# Antibody swaps against acetyl-CoA decarbonylase/synthase subunit epsilon

The target is the epsilon subunit of the acetyl-CoA decarbonylase/synthase complex from the TACK group.

Target sequence (residues cited without a prefix): MIMMAAVTPWQWGNVPGPRTANVLRPEVAGKMIKAAKRPLLIVGGALLEWRFNGRPLIDFALELGKRGIPIVATSNTLKAFLEKGFDKVLVMSLVDVVNRLQDPKWSLDGKGPYTHVIFLGISYQFESQVLSTLKNFAPHLITISLDRFYHPNASFSFNNLSEKEWGEALNEVLKTI

Starting antibody Fv (heavy chain H: and light chain L:, each numbered sequentially): VH: QVQLQESGPGLVAPSQSLSITCTVSGFSLTSYGVNWVRQPPGKGLEWLGMISRSGKTYYNSALKSRLSISKDNSKSQVFLKMNSLHTDDTARYYCAREFDNFLKYWGQGTTLTVSS VL: DIVLTQSPASLSASVGETVTITCRASGNIKARVAWYQQKQGKSPQLLVYYAFLLLDGVPSRFSGSGSGTQYSLKINSLQPEDFGSYYCQHQRRGLSTFGGGTKLEIK

Modelled complex:
Amino acid sequence: MIMMAAVTPWQWGNVPGPRTANVLRPEVAGKMIKAAKRPLLIVGGALLEWRFNGRPLIDFALELGKRGIPIVATSNTLKAFLEKGFDKVLVMSLVDVVNRLQDPKWSLDGKGPYTHVIFLGISYQFESQVLSTLKNFAPHLITISLDRFYHPNASFSFNNLSEKEWGEALNEVLKTI
Amino acid sequence: QVQLQESGPGLVAPSQSLSITCTVSGFSLTSYGVNWVRQPPGKGLEWLGMISRSGKTYYNSALKSRLSISKDNSKSQVFLKMNSLHTDDTARYYCAREFDNFLKYWGQGTTLTVSS
Amino acid sequence: DIVLTQSPASLSASVGETVTITCRASGNIKARVAWYQQKQGKSPQLLVYYAFLLLDGVPSRFSGSGSGTQYSLKINSLQPEDFGSYYCQHQRRGLSTFGGGTKLEIK
């Protein structure tokens, strides 16, 4: 049985061993996204498969998009957005958008560089590689992982969460933004 | 209400040891870590160290050989000990509770004077 | 170890002015920065955490910004209660360090 002690997973004292990313409480993640001057949401193919609180993960991305956060749809996720009646997404491969983000002058809309790049629905290995690239070659960016597992290469990340805890975390983010 | 209160000896001779107690209320030491910070008269803040909720300790590398932080969860007390005091250790000593890794809740501080 | 260099060390300004205080780190600290205000004879008070987030109850005339190695605290339309000392702080993995401080004085 993998019953953990009754402690909150996002407090620093709950994080075992050496860590490089700041572990965020869900409320703080929401506040950070709300306060970001130039946020960008990048979504991957797991958006089509993963769920939170019994809901499709794409519903989370739609809520951010409806609040005006620009979305880069990678891994052929465009169709799923269109099927949900949402067409204000830009299609790029993950490699392409990560290469563009390394240029501190680049943006999709020409209105200045992004400040915060938010990741959701990307397999752990690909997201880890992307975050490592941005950590090393895009120091102007604050990266936020909202995926279920801890990403040490991000600026900010959740700790490892159970599916139930992750659903609760994402709901709290939606309430806060 | 989260509260922290420092108590210490006030005046200590050089080469002696300092022992300051931080008594906390409104939260459990098993839920939050506590930091120690000092401020010499007219100067800036200097972080000394912290003890995490699990009892793990971290210290300012410049002072590590002279510092010891411990706690008693059941008495809601955190202890700072510093050996081999110098007059340069004269300062106001604060304890503070973490809030998302930063220090929201501070005690009033207690003044230590190191003088013969 | 990360070293934080605050500038300026002291600053004179009038009520109603806008001021900016900077904190430069010796390495990339990825927004792991807080800002504190300390009024004469009082304990420090947290204003901004994670570089950008205002603590509840802090007036909106305060704002934090920055990335990488450079971070700033901006105070719009200074009020009489804003004069005092300001400190940046970096925290990582249980270890902390403070900047040297900035004394903000009435002109």
């Amino acid at each position: 049985m993998i019953m953990m002690a009754a402690v909150t997973p996002w407090q620093w004292g709950n994080v075992p061993g050496p860590r490089t990313a700041n572990v965020l409480r869900p409320e703080v993640a929401g506040k950070m996204i709300k306060a970001a001057k130039r946020p960008l949401l990048i979504v991957g193919g797991a958006l089509l498969e993963w769920r939170f609180n019994g809901r499709p993960l794409i519903d989370f991305a739609l809520e951010l998009g409806k609040r005006g956060i620009p979305i880069v749809a990678t891994s052929n996720t465009l169709k799923a957005f269109l099927e949900k009646g949402f067409d204000k997404v830009l299609v790029m491969s993950l490699v392409d958008v990560v290469n563009r983000l390394q240029d501190p002058k680049w943006s999709l809309d020409g209105k200045g560089p992004y400040t915060h790049v938010i990741f959701l629905g990307i397999s752990y290995q690909f997201e880890s590689q992307v975050l490592s690239t941005l950590k090393n070659f895009a120091p102007h960016l604050i990266t936020i992982s909202l995926d279920r597992f801890y990403h040490p290469n991000a600026s900010f990340s959740f700790n490892n969460l159970s599916e139930k805890e992750w659903g609760e975390a994402l709901n709290e983010v939606l309430k806060t933004i | 209400q989260v509260q922290l209160q420092e108590s210490g000896p006030g005046l200590v001779a050089p080469s002696q040891s300092l022992s300051i107690t931080c008594t906390v209320s409104g939260f459990s030491l098993t839920s939050y870590g506590v930091n120690w910070v000092r401020q010499p008269p007219g100067k800036g803040l200097e972080w000394l160290g912290m003890i995490s909720r699990s009892g793990k300790t971290y210290y300012n590398s410049a002072l590590k050989s002279r510092l010891s932080i411990s706690k008693d969860n059941s008495k809601s007390q955190v202890f700072l000990k510093m050996n081999s005091l110098h007059t340069d250790d004269t300062a106001r000593y604060y304890c503070a509770r973490e809030f998302d890794n930063f220090l929201k809740y501070w005690g009033q501080g207690t003044t230590l004077t190191v003088s013969s | 170890d990360i070293v934080l260099t605050q500038s300026p060390a002291s600053l004179s300004a009038s009520v109603g002015e806008t001021v900016t205080i900077t904190c430069r780190a010796s390495g990339n600290i990825k927004a792991r920065v807080a800002w504190y205000q300390q009024k004469q004879g009082k304990s420090p008070q947290l204003l901004v955490y994670y570089a950008f987030l205002l603590l509840d109850g802090v007036p909106s005339r305060f704002s934090g910004s920055g990335s990488g190695t450079q971070y700033s605290l901006k105070i719009n339309s200074l009020q009489p209660e804003d004069f005092g000392s300001y400190y940046c702080q970096h925290q990582r993995r249980g270890l902390s360090t403070f900047g040297g401080g900035t004394k903000l004085e009435i002109k």

All structures and binding outcomes here are computed predictions, and none has been measured.

## L:K30R

What happens when arginine replaces lysine in CDR-L1? L:K30R is predicted to stabilize the complex and is carried forward. Both side chains rest against K135 and S155, but arginine adds a hydrogen bond to the N153 backbone, despite the nearby positive charge of K135. The binder also shifts, bringing L:R32 against A21 and breaking the salt bridge between L:D56 and K31, so the new bond may not be the whole explanation.

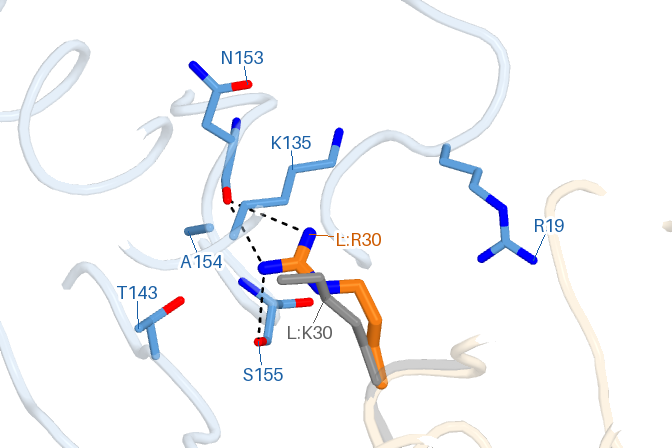
L:K30R near K135, N153 and S155, with the old side chain gray, the new one orange and target residues blue. Only one of the repeated predictions is pictured each time, with dashes for its possible hydrogen bonds; the text follows the consensus of the predictions, so the two can differ.

## L:Q91S

How does a shorter polar residue fare in CDR-L3? L:Q91S is expected to hurt, so glutamine stays. Neither residue makes lasting contact with the target here. Elsewhere, L:Y50 loses L24, and L:R32 trades its A21 contact for a hydrogen bond to N22. Glutamine may help position its neighbors.

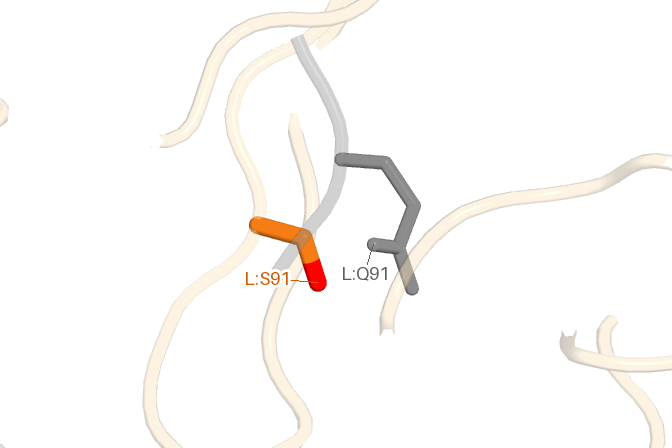
L:Q91S, with no target residue near enough to show.

## L:R93D

Does reversing a CDR-L3 charge matter? L:R93D leaves predicted stability about the same and is not kept. Arginine only grazes P16, G17, P18 and T20, while aspartate hydrogen-bonds to T20. The added bond brings no evident benefit.

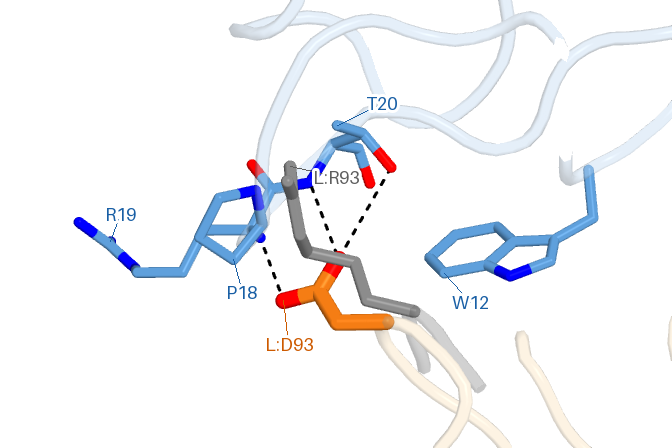
L:R93D near P18, R19 and T20, with the old binder overlaid on the new pose.

## L:L53M + L:D56Y

What do methionine and tyrosine do in CDR-L2? L:L53M + L:D56Y is predicted to destabilize the complex severely and is dropped. In the best design so far, L:L53 lies against K31 and M32, and L:D56 brushes K31. The mutant cannot be placed reliably on the target, so its contacts are unknown, and neither swap can be blamed alone.

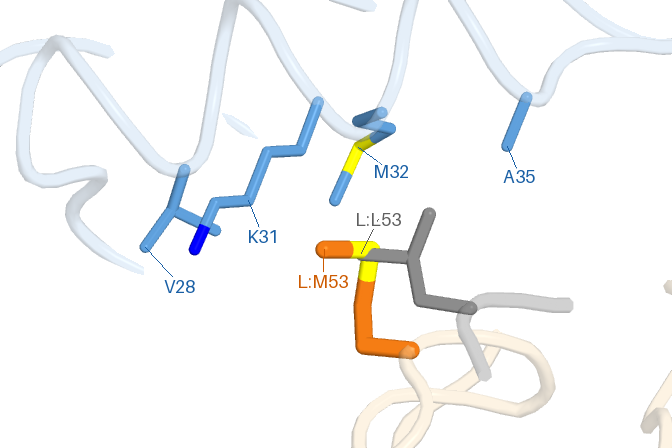
L:L53M with V28, K31, M32 and A35.

## H:D100E + L:R32S

What if an acid in CDR-H3 lengthens while a CDR-L1 residue shrinks? H:D100E + L:R32S is expected to help, and both swaps are kept. Glutamate preserves aspartate's salt bridge to R25 and also reaches V28. Serine only skims N22, whereas arginine lay against A21 and N22 and hydrogen-bonded to the S155 backbone.

The binder moves, and L:R30 gains a bond to the P152 backbone. The acid's longer reach or the removal of bulk could improve the fit, but their effects cannot be separated.

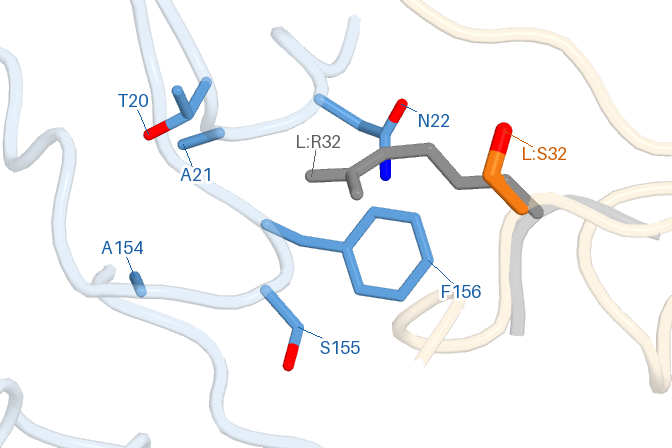
L:R32S near A21, N22 and S155.

## H:G33A + L:R93D

How does the CDR-L3 charge reversal fare alongside an alanine in CDR-H1? H:G33A + L:R93D is predicted to stabilize the complex and becomes the best design so far. Neither H:G33 nor H:A33 engages the target. L:R93, which by now lies against R19, gives way to an aspartate in faint contact with W12, R19 and T20. L:Q91 gains a hydrogen bond to N22, while L:R30 loses its bond to P152.

An acid plausibly suits the surroundings of the positive R19, yet L:R93D alone was neutral in an earlier design. The gain could reflect the alanine, the changed pose or the combination.

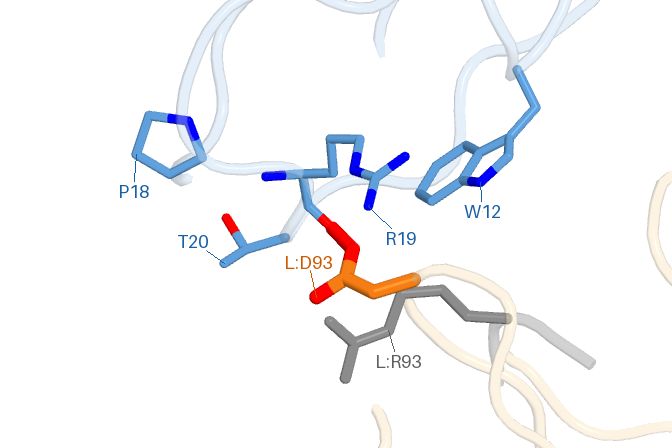
L:R93D beside W12, P18, R19 and T20.

## H:R53S

What follows from trimming a CDR-H2 arginine? Little change is predicted for H:R53S, and it is set aside. Arginine has only a glancing contact with Q11, and serine has no persistent partner. Although the binder shifts, there seems to be little here to lose.

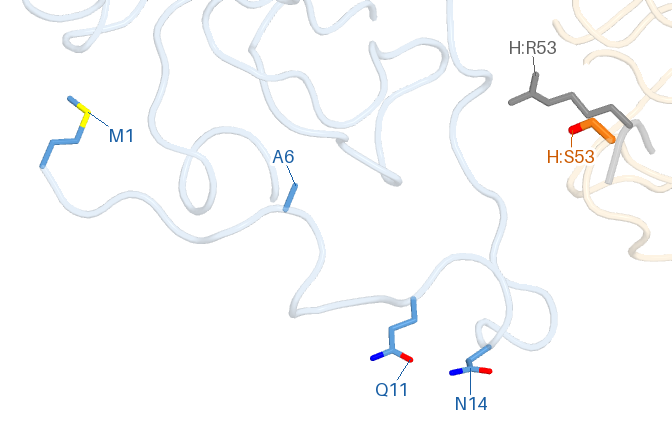
H:R53S with M1, A6, Q11 and N14.

## H:Y32L

Does exchanging a CDR-H1 ring for leucine make a difference? H:Y32L is expected to be neutral and is not adopted. Neither side chain holds a contact with the target. L:R30 picks up a hydrogen bond to the R19 backbone, without apparent effect.

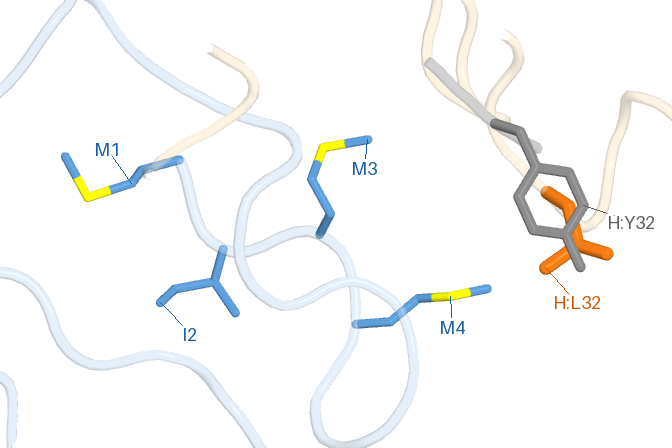
H:Y32L with M1, I2, M3 and M4.

## L:F52I

How does a branched side chain compare with a ring in CDR-L2? L:F52I is predicted to stabilize the complex and joins the best design so far. Phenylalanine lies against H116 and I142, whereas isoleucine settles on A35 in a target helix. The framework residue L:S67 now meets I142. The smaller hydrophobic side chain may let this edge of the binder fit more snugly.

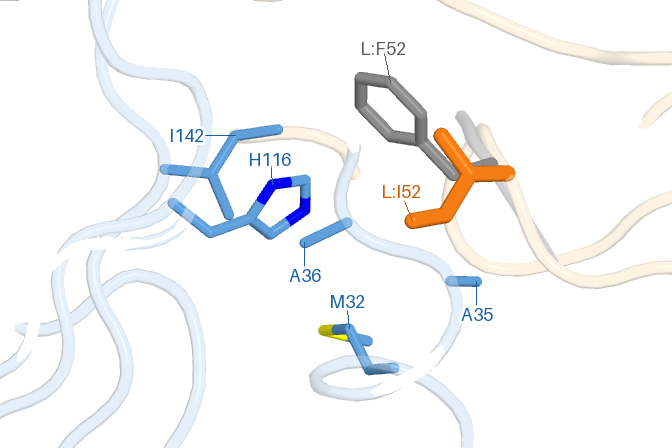
L:F52I among M32, A35, H116 and I142.

## H:R53L

What about a hydrophobic residue in CDR-H2? H:R53L is expected neither to help nor to hurt, so arginine remains. At this stage arginine has no regular target partner, and leucine merely brushes G13. A hydrogen bond between L:D93 and T20 disappears at no evident cost.

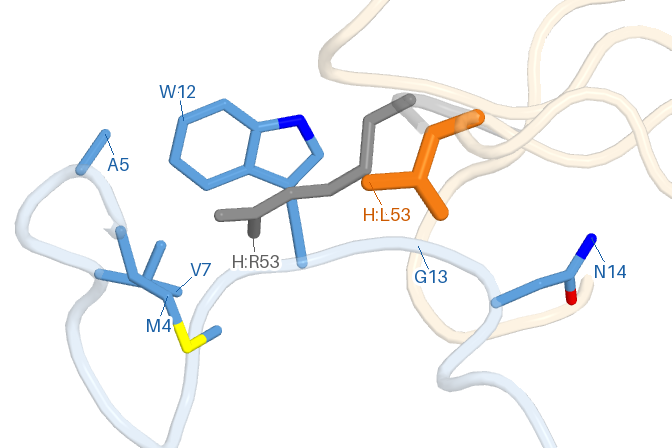
H:R53L near W12, G13 and N14.

## L:Y50P

What does proline do in place of the CDR-L2 tyrosine? L:Y50P is predicted to destabilize the complex greatly and is rejected. Tyrosine spans N22, L24, V28, M32 and F156, a largely hydrophobic patch. Proline retains only M32 and F156, and added contact between H:E100 and R25 does not compensate. The lost coverage probably matters, and proline may also strain the loop.

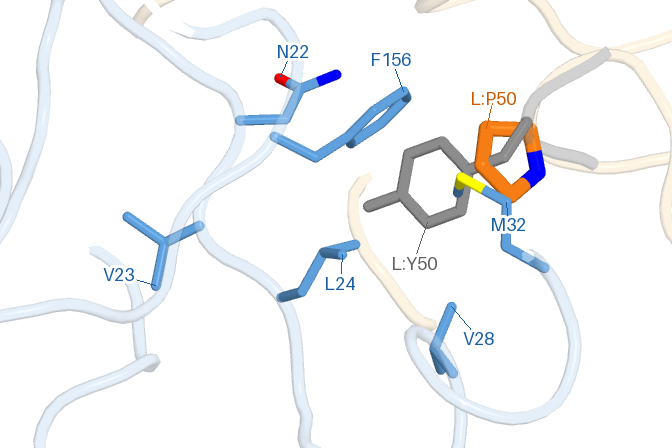
L:Y50P with N22, L24, V28, M32 and F156.

## L:G27S + L:Y49E

What comes of pairing a CDR-L1 serine with a framework glutamate? L:G27S + L:Y49E is expected to hurt badly, and neither swap is kept. L:G27 and L:S27 both lack lasting target contacts. L:Y49 lightly touches V28 and K31, which glutamate does not, and the bond between L:Q91 and N22 is lost.

These small changes hardly explain so large a loss. The tyrosine might support neighboring residues, or the glycine might permit a particular loop shape.

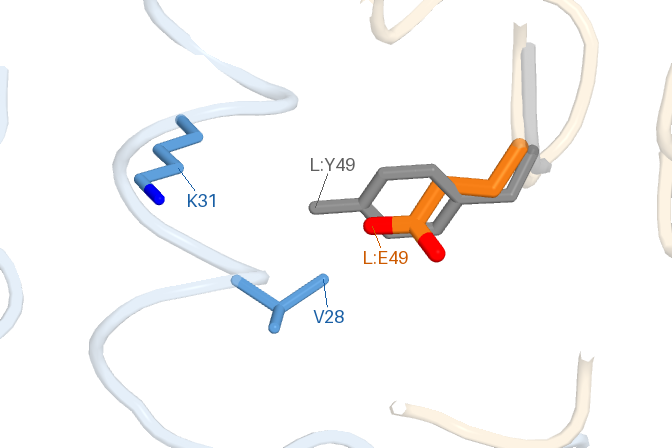
L:Y49E near V28 and K31.

## L:D93N

What changes when the CDR-L3 acid becomes an amide? Predicted stability holds steady with L:D93N, and aspartate is retained. Aspartate sits against T20 and hydrogen-bonds to it, while asparagine bonds to the R19 backbone. The negative charge therefore appears dispensable.

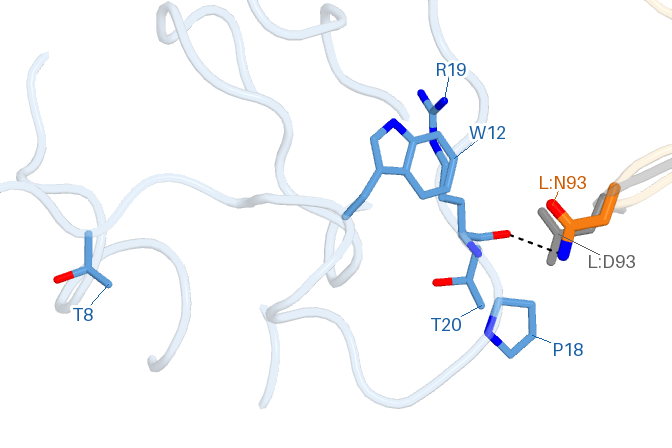
L:D93N beside W12, P18, R19 and T20.

## L:R92Y

How does tyrosine compare with arginine next door? L:R92Y makes little predicted difference and is left out. Arginine leans on R19, placing like charges together. Tyrosine removes that pairing, rests on P18 and hydrogen-bonds to the R19 backbone, but L:D93 loses its bond to T20. The gains and losses may cancel.

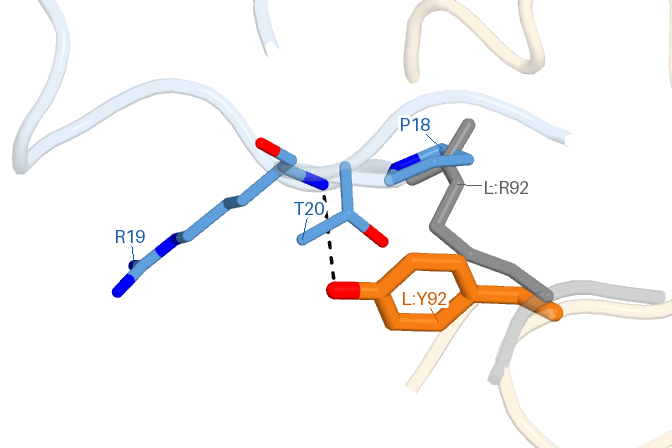
L:R92Y with P18, R19 and T20.

## H:Y58P + L:G94A

What is the effect of proline in CDR-H2 with alanine in CDR-L3? H:Y58P + L:G94A is expected to roughly match the best design so far and is not carried forward. Neither H:Y58 nor H:P58 engages the target. L:A94 meets W12, a contact glycine lacked, but the pair shows no net gain.

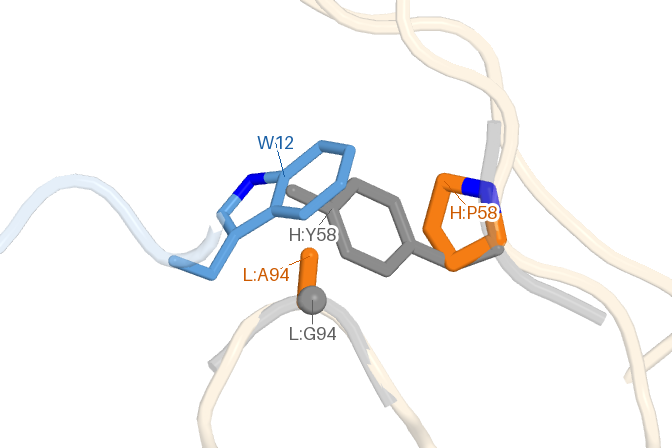
L:G94A and H:Y58P, shown with W12.

## L:R30L

What if leucine takes the place of the CDR-L1 arginine? The predicted effect of L:R30L is negligible, and arginine stays. Arginine now hydrogen-bonds to the backbones of R19, T20, N153 and A154. Leucine gives up those bonds but still lies against K135 and S155, and it places no positive charge beside K135. Relief of that repulsion may offset the missing bonds.

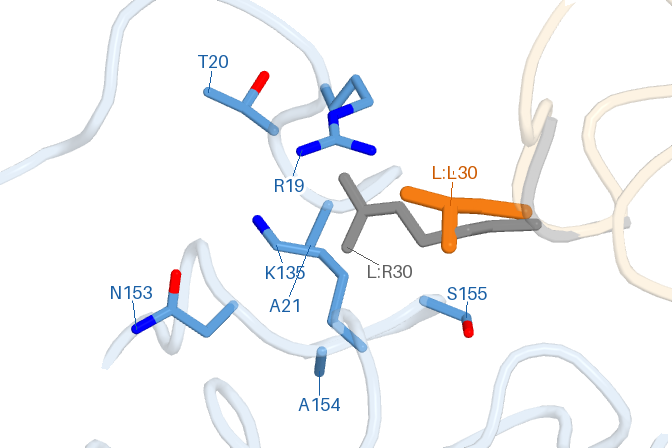
L:R30L among R19, T20, K135, N153, A154 and S155.

## H:S31N

Does a larger polar residue in CDR-H1 change anything? H:S31N is predicted to leave the complex about as stable and is not kept. Neither serine nor asparagine maintains a target contact, which fits that result.

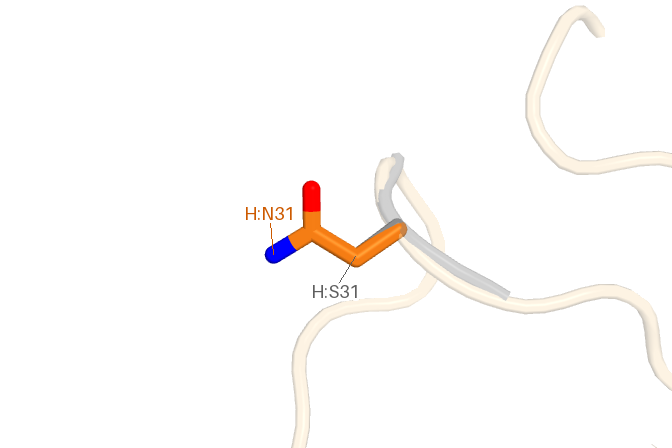
H:S31N, with no target residue within drawing range.

## The resulting design and what the target favors

The best design overall carries H:G33A + H:D100E + L:K30R + L:R32S + L:F52I + L:R93D and is predicted to form a far more stable complex than the starting antibody.

Its sequence: VH: QVQLQESGPGLVAPSQSLSITCTVSGFSLTSYAVNWVRQPPGKGLEWLGMISRSGKTYYNSALKSRLSISKDNSKSQVFLKMNSLHTDDTARYYCAREFENFLKYWGQGTTLTVSS VL: DIVLTQSPASLSASVGETVTITCRASGNIRASVAWYQQKQGKSPQLLVYYAILLLDGVPSRFSGSGSGTQYSLKINSLQPEDFGSYYCQHQRDGLSTFGGGTKLEIK

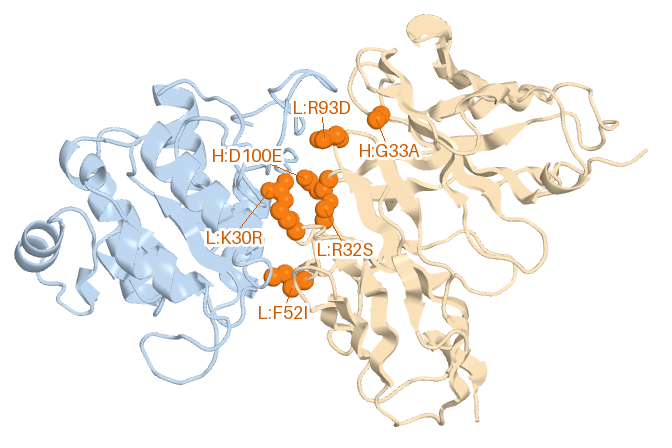
The whole final complex, with the target pale blue, the binder pale orange and side chains that differ from the start as orange spheres.

The predictions favor an interface carried mainly by the light chain. At its center, the broad aromatic L:Y50 covers the patch around L24, V28, M32 and F156. Aliphatic side chains extend that coverage: L:L53 on K31 and M32, L:A31 on I142 and F156, and L:I52, preferred over phenylalanine, on A35.

Around this core, the favored design has an acid, H:E100, facing R25, and the polar L:S32 and L:Q91 bonding to N22. L:R30 fares better than lysine, though leucine serves about equally in the final design. L:R92 and L:D93 each tolerate an uncharged replacement, and single swaps at H:S31, H:Y32 and H:R53 change little.

The predictions argue against replacing L:Y50 with proline or shortening L:Q91 to serine. They also strongly disfavor L:L53M + L:D56Y and L:G27S + L:Y49E, although the responsible swap in each pair remains unknown.